# Fitting a helical minibinder to a DUF3168 protein

How can a small protein hold on to a surface where nonpolar side chains lie among serines, threonines and positively charged arginines? Burying nonpolar groups is generally favorable, but taking water away from polar and charged groups has a cost. This site, formed by the strands and loops of a DUF3168 domain-containing protein from a Pseudomonadota bacterium, presents both kinds of chemistry together.

Target sequence: MDNVTLGLAFARLGAQVAGRRPLCATAQDGSLVLVCQSSGFSRPDSNVLRYSASLSQTTAGRAQIEALRQGLVAATSAGTPVRLIIQTPSTGRFPSRVHMRADLVGSVAGFDGDAYSVDFVRMSGEQPDPPPRTRRKS

Starting minibinder, 91 residues: QRDEAAAHLNFYRFILEDLLREFGQPALLRRLKRTEKKIKKIRDVRRFERIAKRIFALDDEVQAGRRRGARAVAAIAREFIREIDRVFAAQ

A model of the two together, with the target as the first chain:
Amino acid sequence: MDNVTLGLAFARLGAQVAGRRPLCATAQDGSLVLVCQSSGFSRPDSNVLRYSASLSQTTAGRAQIEALRQGLVAATSAGTPVRLIIQTPSTGRFPSRVHMRADLVGSVAGFDGDAYSVDFVRMSGEQPDPPPRTRRKS
Amino acid sequence: QRDEAAAHLNFYRFILEDLLREFGQPALLRRLKRTEKKIKKIRDVRRFERIAKRIFALDDEVQAGRRRGARAVAAIAREFIREIDRVFAAQ
């Protein structure tokens, strides 16, 4: 659990990845699967988790950055759902880790060619069954 | 360095906030949100390693549909808040 590989995380979201350290991929359902650094999140309100980043500040190869740029352009124009893989940086005591929030779905909130933001909300999920009702008013 | 530590702790906080909201824990959610100012000033996340592992394990169980219910979520959120307070006071 704690050290899910990046490839496994993409696969669990329905995306096959090629190359080393992909930043995004298109899933079988057409969604954009996006790798987000844990430092890039904020909460503009209680129901929204926002990821903000820029292509120019992303440490990756040109091919990976170009694929991300193209994915963001396509998602922006088509309103493509975005799925979330979170990467935490290594620290002196923690290796770099990959985490998933499979309960979230996002949409591109902005992209100016460099700076981008994605707003994630919880998917409509099944709630635990309520306790059985009693004869008294529940 | 400080920004990196705060980023880690805020990420843990955001997971816990979502779990507390899912399990209907509004009083504890408000307490957790108030840790934001202290988190910005914490420089050392070493004491959070075990707490972080437990947060991720709990989140994985909830996402897989194997919920432990509100007690488990509340317990770890209280522990996180206490550790934030302890580390903040010590530095």
């Amino acid at each position: 659990m704690d050290n899910v590989t990046l490839g496994l995380a993409f696969a669990r979201l329905g995306a096959q990845v090629a190359g080393r350290r992909p930043l995004c991929a298109t899933a079988q359902d057409g969604s954009l699967v996006l790798v987000c650094q844990s430092s890039g999140f904020s909460r503009p309100d209680s129901n929204v988790l926002r990821y903000s980043a820029s292509l120019s500040q992303t440490t990756a190869g040109r091919a990976q950055i170009e694929a991300l740029r193209q994915g963001l352009v396509a998602a922006t124009s088509a309103g493509t759902p975005v799925r979330l893989i979170i990467q935490t940086p290594s620290t002196g005591r923690f290796p770099s880790r990959v985490h998933m929030r499979a309960d979230l779905v996002g949409s591109v909130a902005g992209f100016d060619g460099d700076a981008y933001s994605v707003d994630f909300v919880r998917m409509s999920g099944e709630q635990p069954d309520p306790p059985p009702r009693t004869r008294r008013k529940s | 360095q400080r920004d990196e530590a705060a980023a880690h702790l805020n990420f843990y906080r955001f997971i816990l906030e979502d779990l507390l909201r899912e399990f209907g824990q509004p009083a504890l959610l408000r307490r957790l949100k108030r840790t934001e100012k202290k988190i910005k000033k914490i420089r050392d996340v070493r004491r959070f390693e075990r707490i972080a592992k437990r947060i991720f394990a709990l989140d994985d169980e909830v996402q897989a549909g194997r919920r432990r219910g509100a007690r488990a979520v509340a317990a770890i959120a209280r522990e996180f808040i206490r550790e934030i307070d302890r580390v903040f006071a010590a530095q």

All structures and binding outcomes here come from computation, with no experiments behind them.

The binder meets the target with helices 1 and 3. Each candidate is made from the working design, meaning the best so far, and is compared with it. Mutations always refer to the binder.

## 1. Q63R

Problem: What happens when Q63R puts a positive charge on helix 3?

Solution: Predicted binding is about the same. The binder's Gln63 hydrogen-bonds to the target backbone at Met100 and Ala102 and rests against Arg101. Arginine trades these contacts for a salt bridge with target Asp103, while bringing like charge near Arg101. The effects may cancel, and glutamine stays.

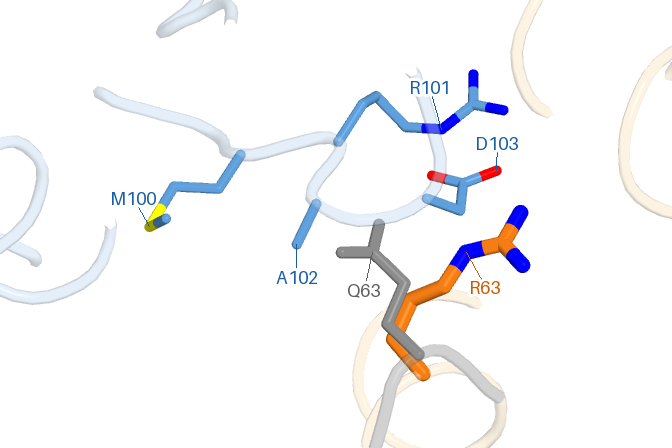
Q63R, with the old side chain in gray, the new one in orange, and target Met100, Arg101, Ala102 and Asp103 in blue. In every panel, a dashed line is a polar contact in that particular model; the discussion ignores those that don't recur across predictions.

## 2. H8V

Problem: How does H8V, a smaller, nonpolar side chain on helix 1, fare?

Solution: It ties with the working design in silico and is not kept. Histidine lies against target Pro89, whereas valine only grazes target Ser38, suggesting that the proline contact contributes little.

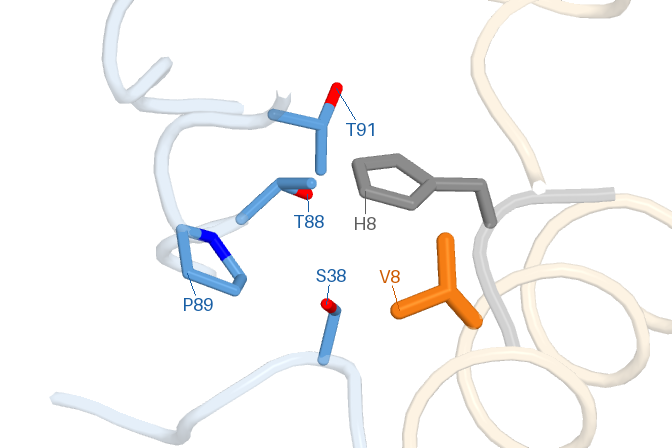
H8V beside target Ser38, Thr88, Pro89 and Thr91.

## 3. E49Q

Problem: E49Q removes a negative charge from helix 3. What follows?

Solution: There is no clear predicted change, so Glu49 stays. Both side chains lean on target Phe94, and glutamine also reaches Arg93. The charge itself appears dispensable here.

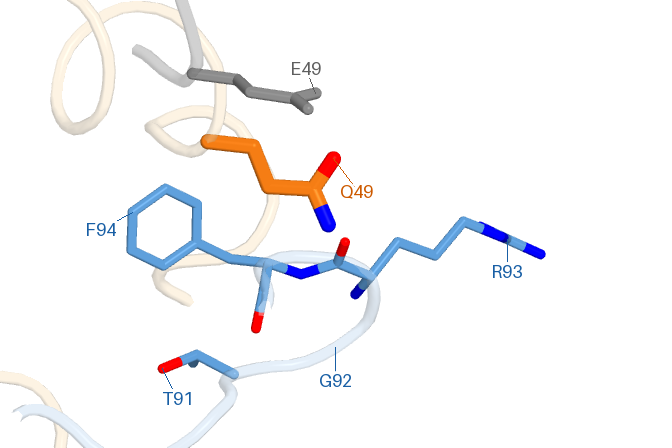
E49Q with target Thr91, Gly92, Arg93 and Phe94.

## 4. H8D

Problem: What does H8D, a short acidic side chain on helix 1, do?

Solution: It brings a predicted loss. Histidine touches target Pro89, but the aspartate candidate cannot be placed reliably, so its contacts are unknown. Since valine is tolerated, the cost may lie in partly burying a charge more than in losing the ring.

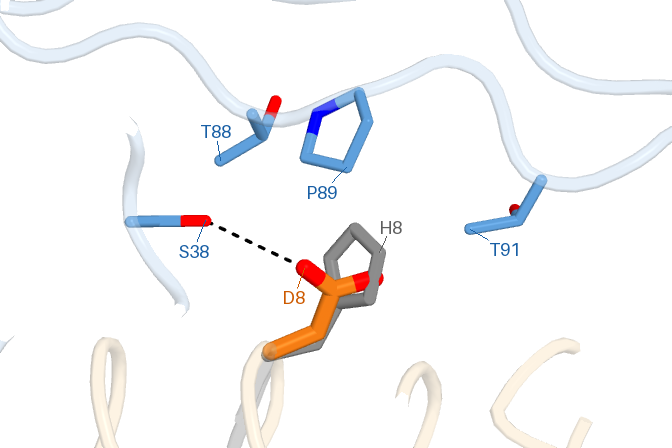
H8D near target Ser38, Thr88, Pro89 and Thr91.

## 5. F56L

Problem: F56L exchanges an aromatic ring on helix 3 for a smaller aliphatic group. How does the interface respond?

Solution: The candidate is predicted to bind far more tightly and becomes the working design. Both residues sit against target His99, so the contacts alone do not explain the gain. Leucine may fit the space better and let the helix settle.

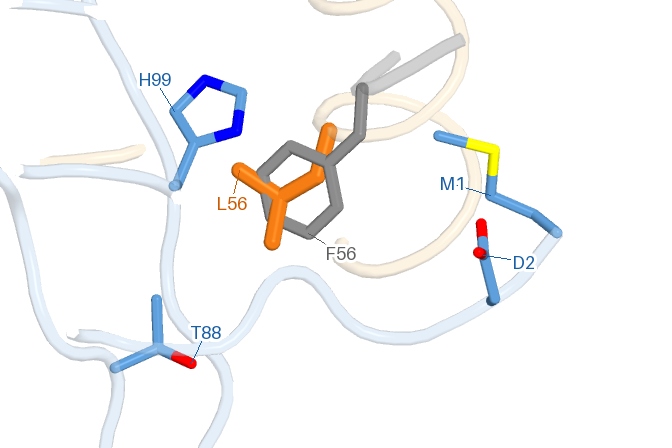
F56L with target Met1, Asp2, Thr88 and His99.

## 6. L56T

Problem: What if L56T makes the same position smaller still, and polar?

Solution: The predicted loss is large. Threonine still meets target His99, but it is shorter and carries a hydroxyl, so it probably provides poorer nonpolar cover for that ring.

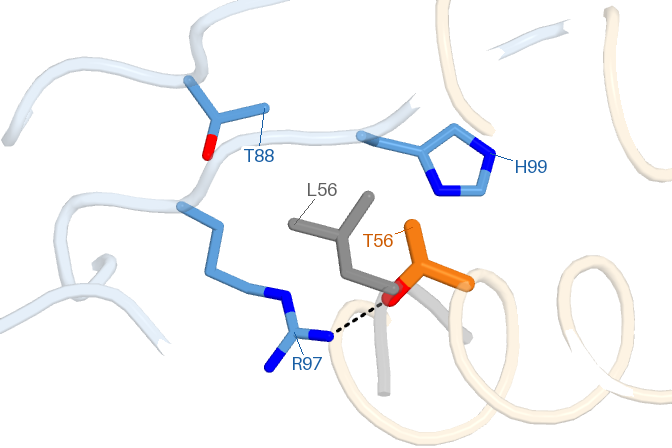
L56T beside target Thr88, Arg97 and His99.

## 7. L56I

Problem: How does L56I, which swaps leucine for its isomer, compare?

Solution: It underperforms in silico, and Leu56 stays. Isoleucine keeps the contact with target His99, but the binder's Asp59 loses its own contact there. Like threonine, isoleucine branches next to the backbone, so shape seems to matter as well as size and polarity.

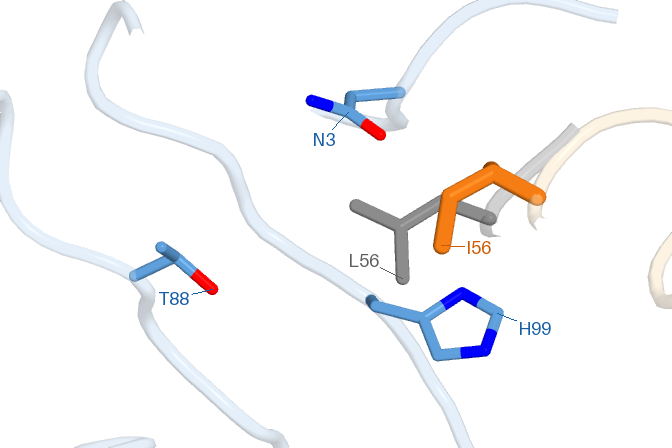
L56I with target Asn3, Thr88 and His99.

## 8. D18Y

Problem: D18Y replaces an acid on helix 1 with a large aromatic residue. What is the effect?

Solution: Binding is predicted to be far weaker. The binder's Asp18 forms salt bridges with target Arg43 and Arg101, which neutral tyrosine cannot do. No dependable arrangement emerges for this candidate, but lost charge pairing and added bulk are both plausible causes.

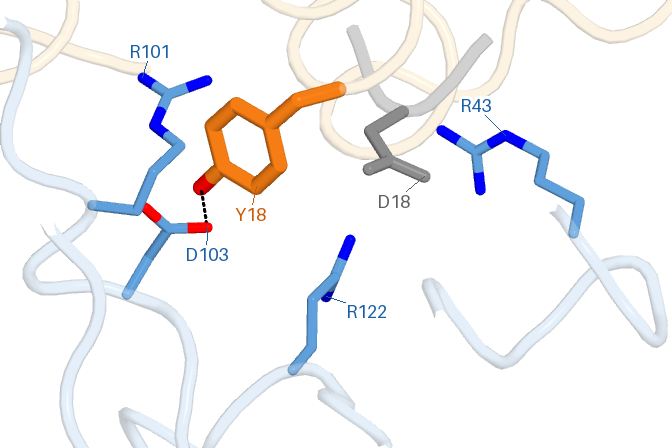
D18Y among target Arg43, Arg101, Asp103 and Arg122.

## 9. A7F

Problem: What comes of A7F, which adds a phenyl ring early in helix 1?

Solution: The result is a large predicted loss. The methyl group of binder Ala7 nestles against target Ser39, and with phenylalanine the binder's placement becomes uncertain. There may simply be no room for a ring.

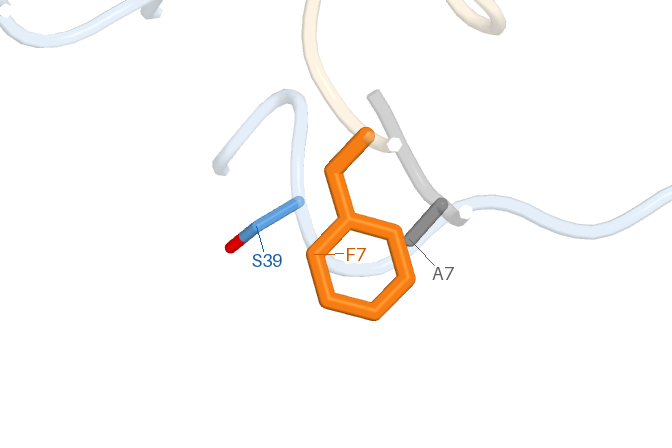
A7F next to target Ser39.

## 10. F11N

Problem: How does the design take F11N, a small amide in place of a ring on helix 1?

Solution: It underperforms by a wide margin in silico. In the working design, Phe11 covers target Ser38, Ile86 and Thr88. The asparagine candidate yields no trustworthy model of the complex, consistent with the removal of a hydrophobic anchor.

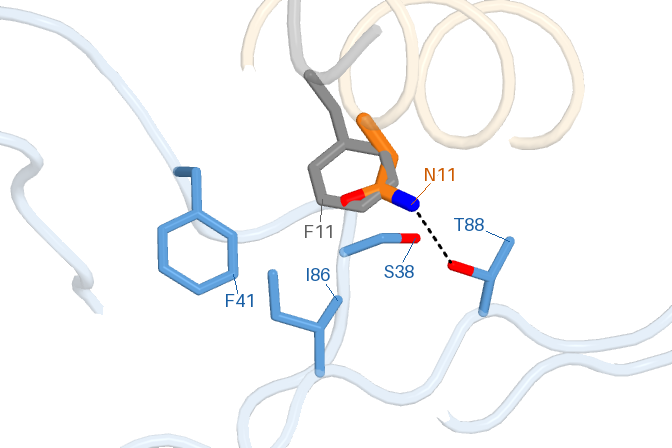
F11N with target Ser38, Phe41, Ile86 and Thr88.

## 11. A7Q

Problem: A7Q introduces a longer, flexible, polar side chain on helix 1. Where does that leave the design?

Solution: It is predicted to bind more weakly. Glutamine keeps alanine's contact with target Ser39, and binder Glu49 even gains a hydrogen bond to target Thr91, so the contacts offer no clear cause. Together with the larger loss for phenylalanine, this suggests that space at position 7 is tight.

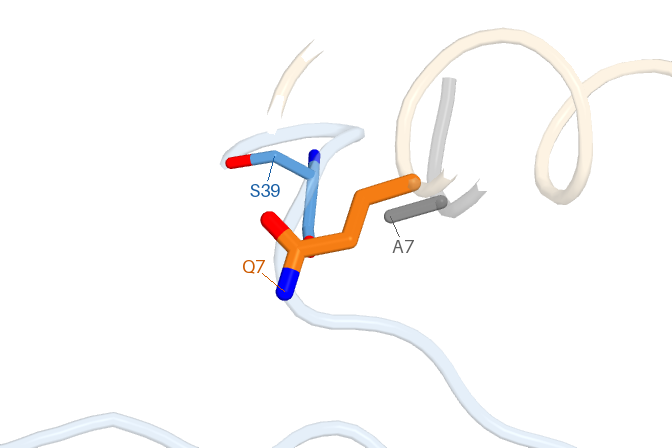
A7Q next to target Ser39.

## 12. H8M/I15V

Problem: What happens when H8M/I15V introduces a methionine and shortens an isoleucine, both on helix 1?

Solution: The pair gives a large predicted loss. Binder His8, which now rests on target Ser39, gives way to a methionine that reaches target Phe94. Binder Ile15 brushes target His99 and Arg101, while valine brushes only Arg101. Elsewhere, binder Gln63 gains contact with target Ala102. These modest shifts do not explain so large a loss, and neither mutation can be blamed alone.

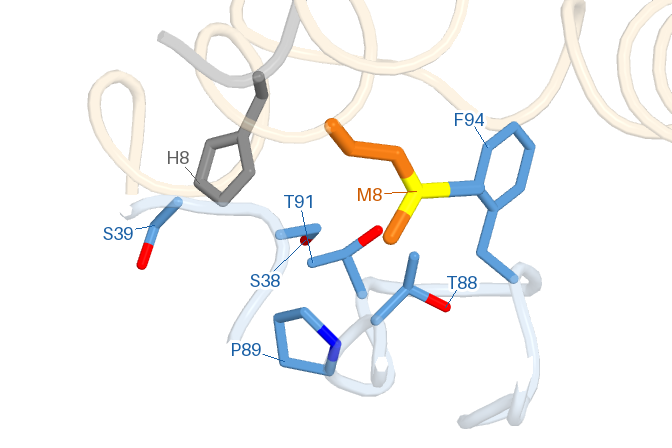
H8M with target Ser38, Ser39, Thr88, Pro89, Thr91 and Phe94.

## 13. A57D

Problem: A57D places a negative charge on helix 3. What does it change?

Solution: It delivers a large predicted gain and joins Leu56 in the working design. Alanine has no lasting contact with the target, whereas aspartate forms a salt bridge with target Arg97. The binder's Asp60, about one helical turn away, now pairs with the same arginine. The two acids probably cooperate to hold Arg97 against helix 3.

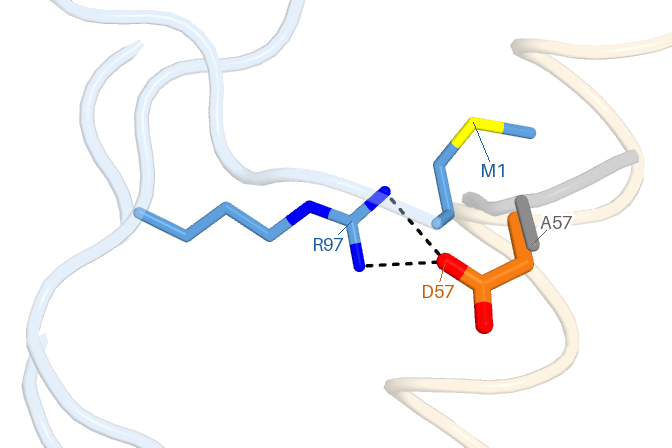
A57D with target Met1 and Arg97.

## 14. E49D

Problem: What is the effect of E49D, which shortens an acid on helix 3?

Solution: Predicted binding holds level, and Glu49 remains. Both acids lie against target Thr91 and Phe94, and aspartate adds a hydrogen bond to Thr91. Such a bond may do little more than replace one with water.

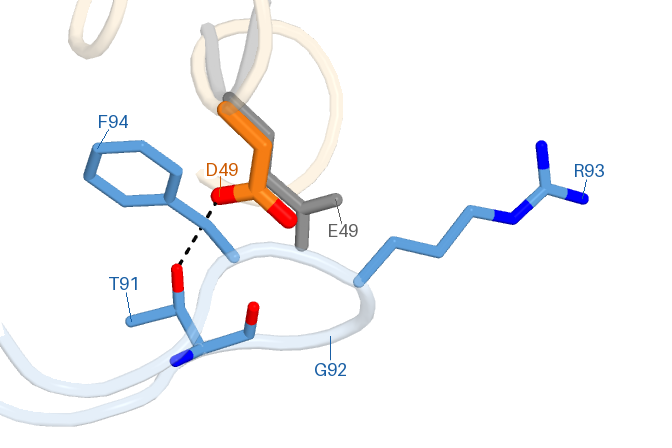
E49D beside target Thr91, Gly92, Arg93 and Phe94.

## 15. R21E

Problem: How does R21E, a charge reversal on helix 1, turn out?

Solution: The candidate roughly matches the working design in silico and is set aside. Binder Arg21 hydrogen-bonds to the backbone of target Ser46 but sits near the like charge of Arg43. Glutamate gives up both interactions and only skims target Ser46, Asn47 and Arg122, while binder Asp59 gains a salt bridge with target Arg101. Better electrostatics may be offset by the lost hydrogen bond.

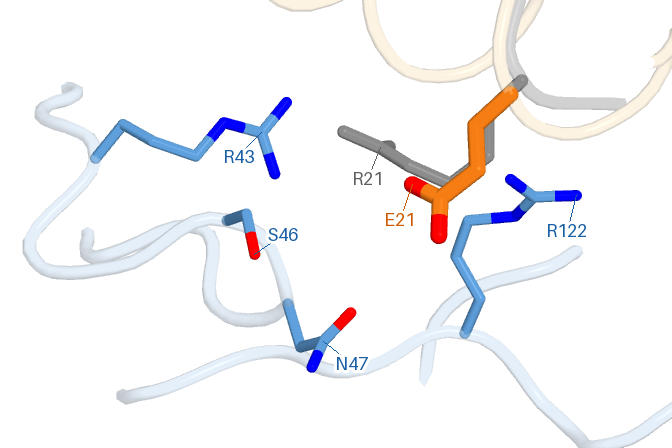
R21E with target Arg43, Ser46, Asn47 and Arg122.

## 16. F14L

Problem: F14L turns a phenylalanine on helix 1 into leucine. What results?

Solution: This mutation is a predicted loss. Either side chain touches target Phe41, Ser42, Arg43 and Leu49, but leucine probably covers that patch less fully. Binder Gln63 also loses its hydrogen bond to the backbone of target Met100. The same exchange helps at position 56, so its value depends on the surroundings.

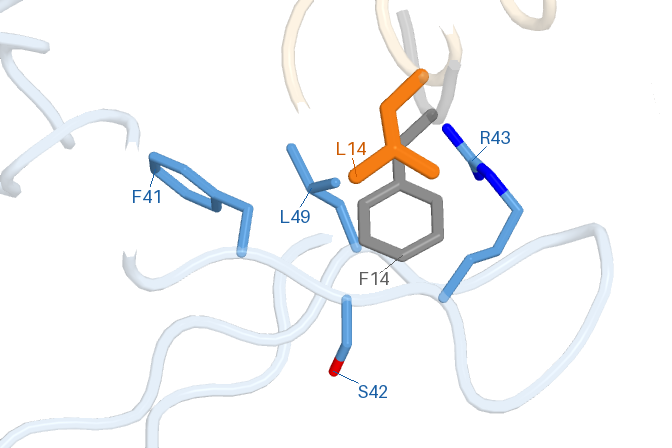
F14L among target Phe41, Ser42, Arg43 and Leu49.

## 17. F11W/D57F

Problem: What does F11W/D57F do by enlarging a ring on helix 1 and adding one on helix 3?

Solution: The candidate is predicted to bind far more weakly. Tryptophan retains Phe11's contacts with target Ser38, Phe41 and Ile86, and trades Thr88 for Leu49 and His99. Phenylalanine at 57 loses the salt bridge with target Arg97 and scarcely reaches target Asp2. Binder Asp60 also lets go of Arg97, and binder Asp59 loses its hydrogen bond and packing with target His99. Disruption of this polar network is a likely cause, though tryptophan's share cannot be separated.

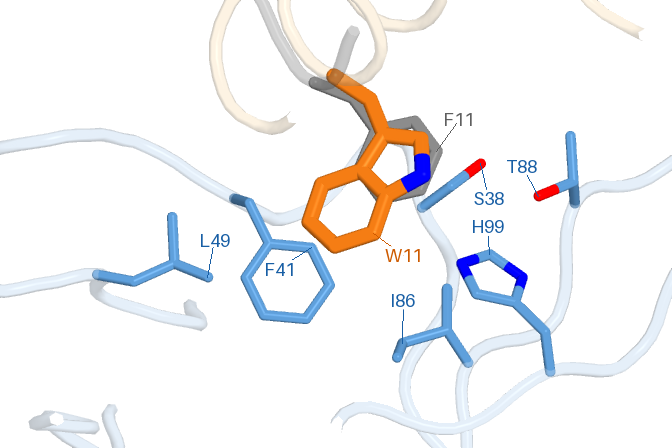
F11W with target Ser38, Phe41, Leu49, Ile86, Thr88 and His99.

## 18. E22D/K53Q

Problem: E22D/K53Q shortens an acid on helix 1 and removes a positive charge from helix 3. How does the pair fare?

Solution: It outperforms the working design in silico, and both mutations are carried forward. Aspartate at 22 preserves glutamate's salt bridge with target Arg122. Glutamine at 53 rests on target Phe94, as lysine does, and adds a hydrogen bond to Arg97. Elsewhere, binder Glu49 gains a hydrogen bond to the backbone of target Arg93, and binder Phe11 loses touch with target Thr88. A neutral amide plausibly suits a neighboring arginine better than lysine does, but the gain can only be assigned to the pair.

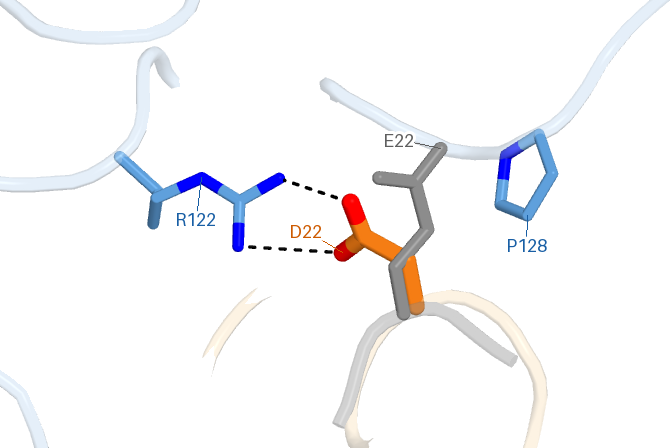
E22D with target Arg122 and Pro128.

## 19. R66K

Problem: What follows from R66K, an exchange of basic residues in a binder loop?

Solution: Predicted binding is essentially unchanged, so Arg66 stays. Arginine makes no persistent contact and lysine only grazes target Met1, suggesting that this position lies at the fringe of the interface.

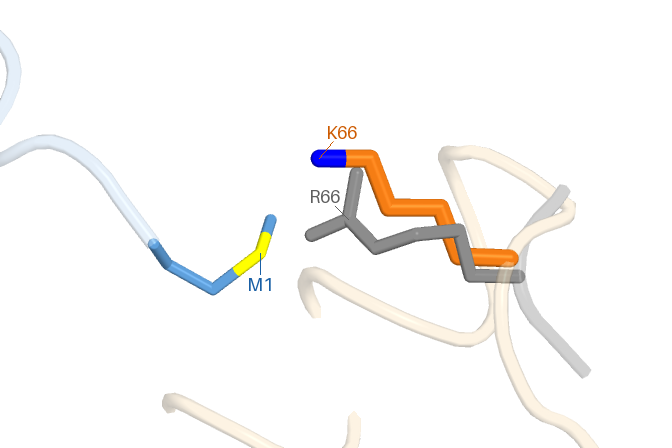
R66K near target Met1.

## What this target wants from a binder

The best design is candidate 18, which carries E22D/K53Q/F56L/A57D. It is predicted to bind far more tightly than the starting design, and its interface is modelled with confidence.

Final sequence: QRDEAAAHLNFYRFILEDLLRDFGQPALLRRLKRTEKKIKKIRDVRRFERIAQRILDLDDEVQAGRRRGARAVAAIAREFIREIDRVFAAQ

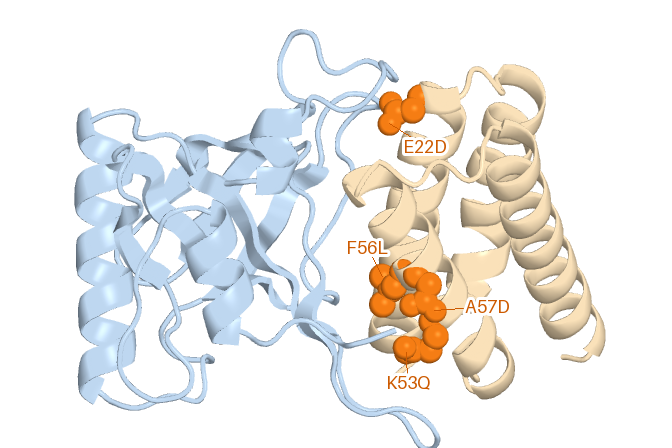
The whole final complex, with the target in pale blue, the binder in pale orange, and side chains that differ from the start as orange spheres.

On helix 1, the predictions favor a small residue followed by two aromatic anchors. Binder Ala7 fits against target Ser39, Phe11 covers the target patch around Phe41 and Ile86, and Phe14 covers target Phe41 to Arg43 and Leu49. Further along, acids meet the target's arginines: Glu17 pairs with Arg43, Asp18 with Arg43 and Arg101, and Asp22 with Arg122.

On helix 3, they favor leucine at 56, lying against target Arg97 and His99 and surrounded by acidic or neutral polar groups. The binder's Gln53, Asp57 and Asp60 engage Arg97, while its Asp59 and Asp60 hydrogen-bond to His99. Binder positions 21, 49, 63 and 66 tolerate the mutations tried, and an extra hydrogen bond or salt bridge there does not guarantee a predicted gain.

The predictions argue against bulk at binder position 7, an acid at 8, smaller replacements for the rings at 11 and 14, and aromatic or beta-branched residues at 56. They also disfavor trading the acid at 18, and probably the one at 57, for a ring. Overall, they favor nonpolar side chains that fit each patch closely, with carboxylates placed where the target's arginines can reach them.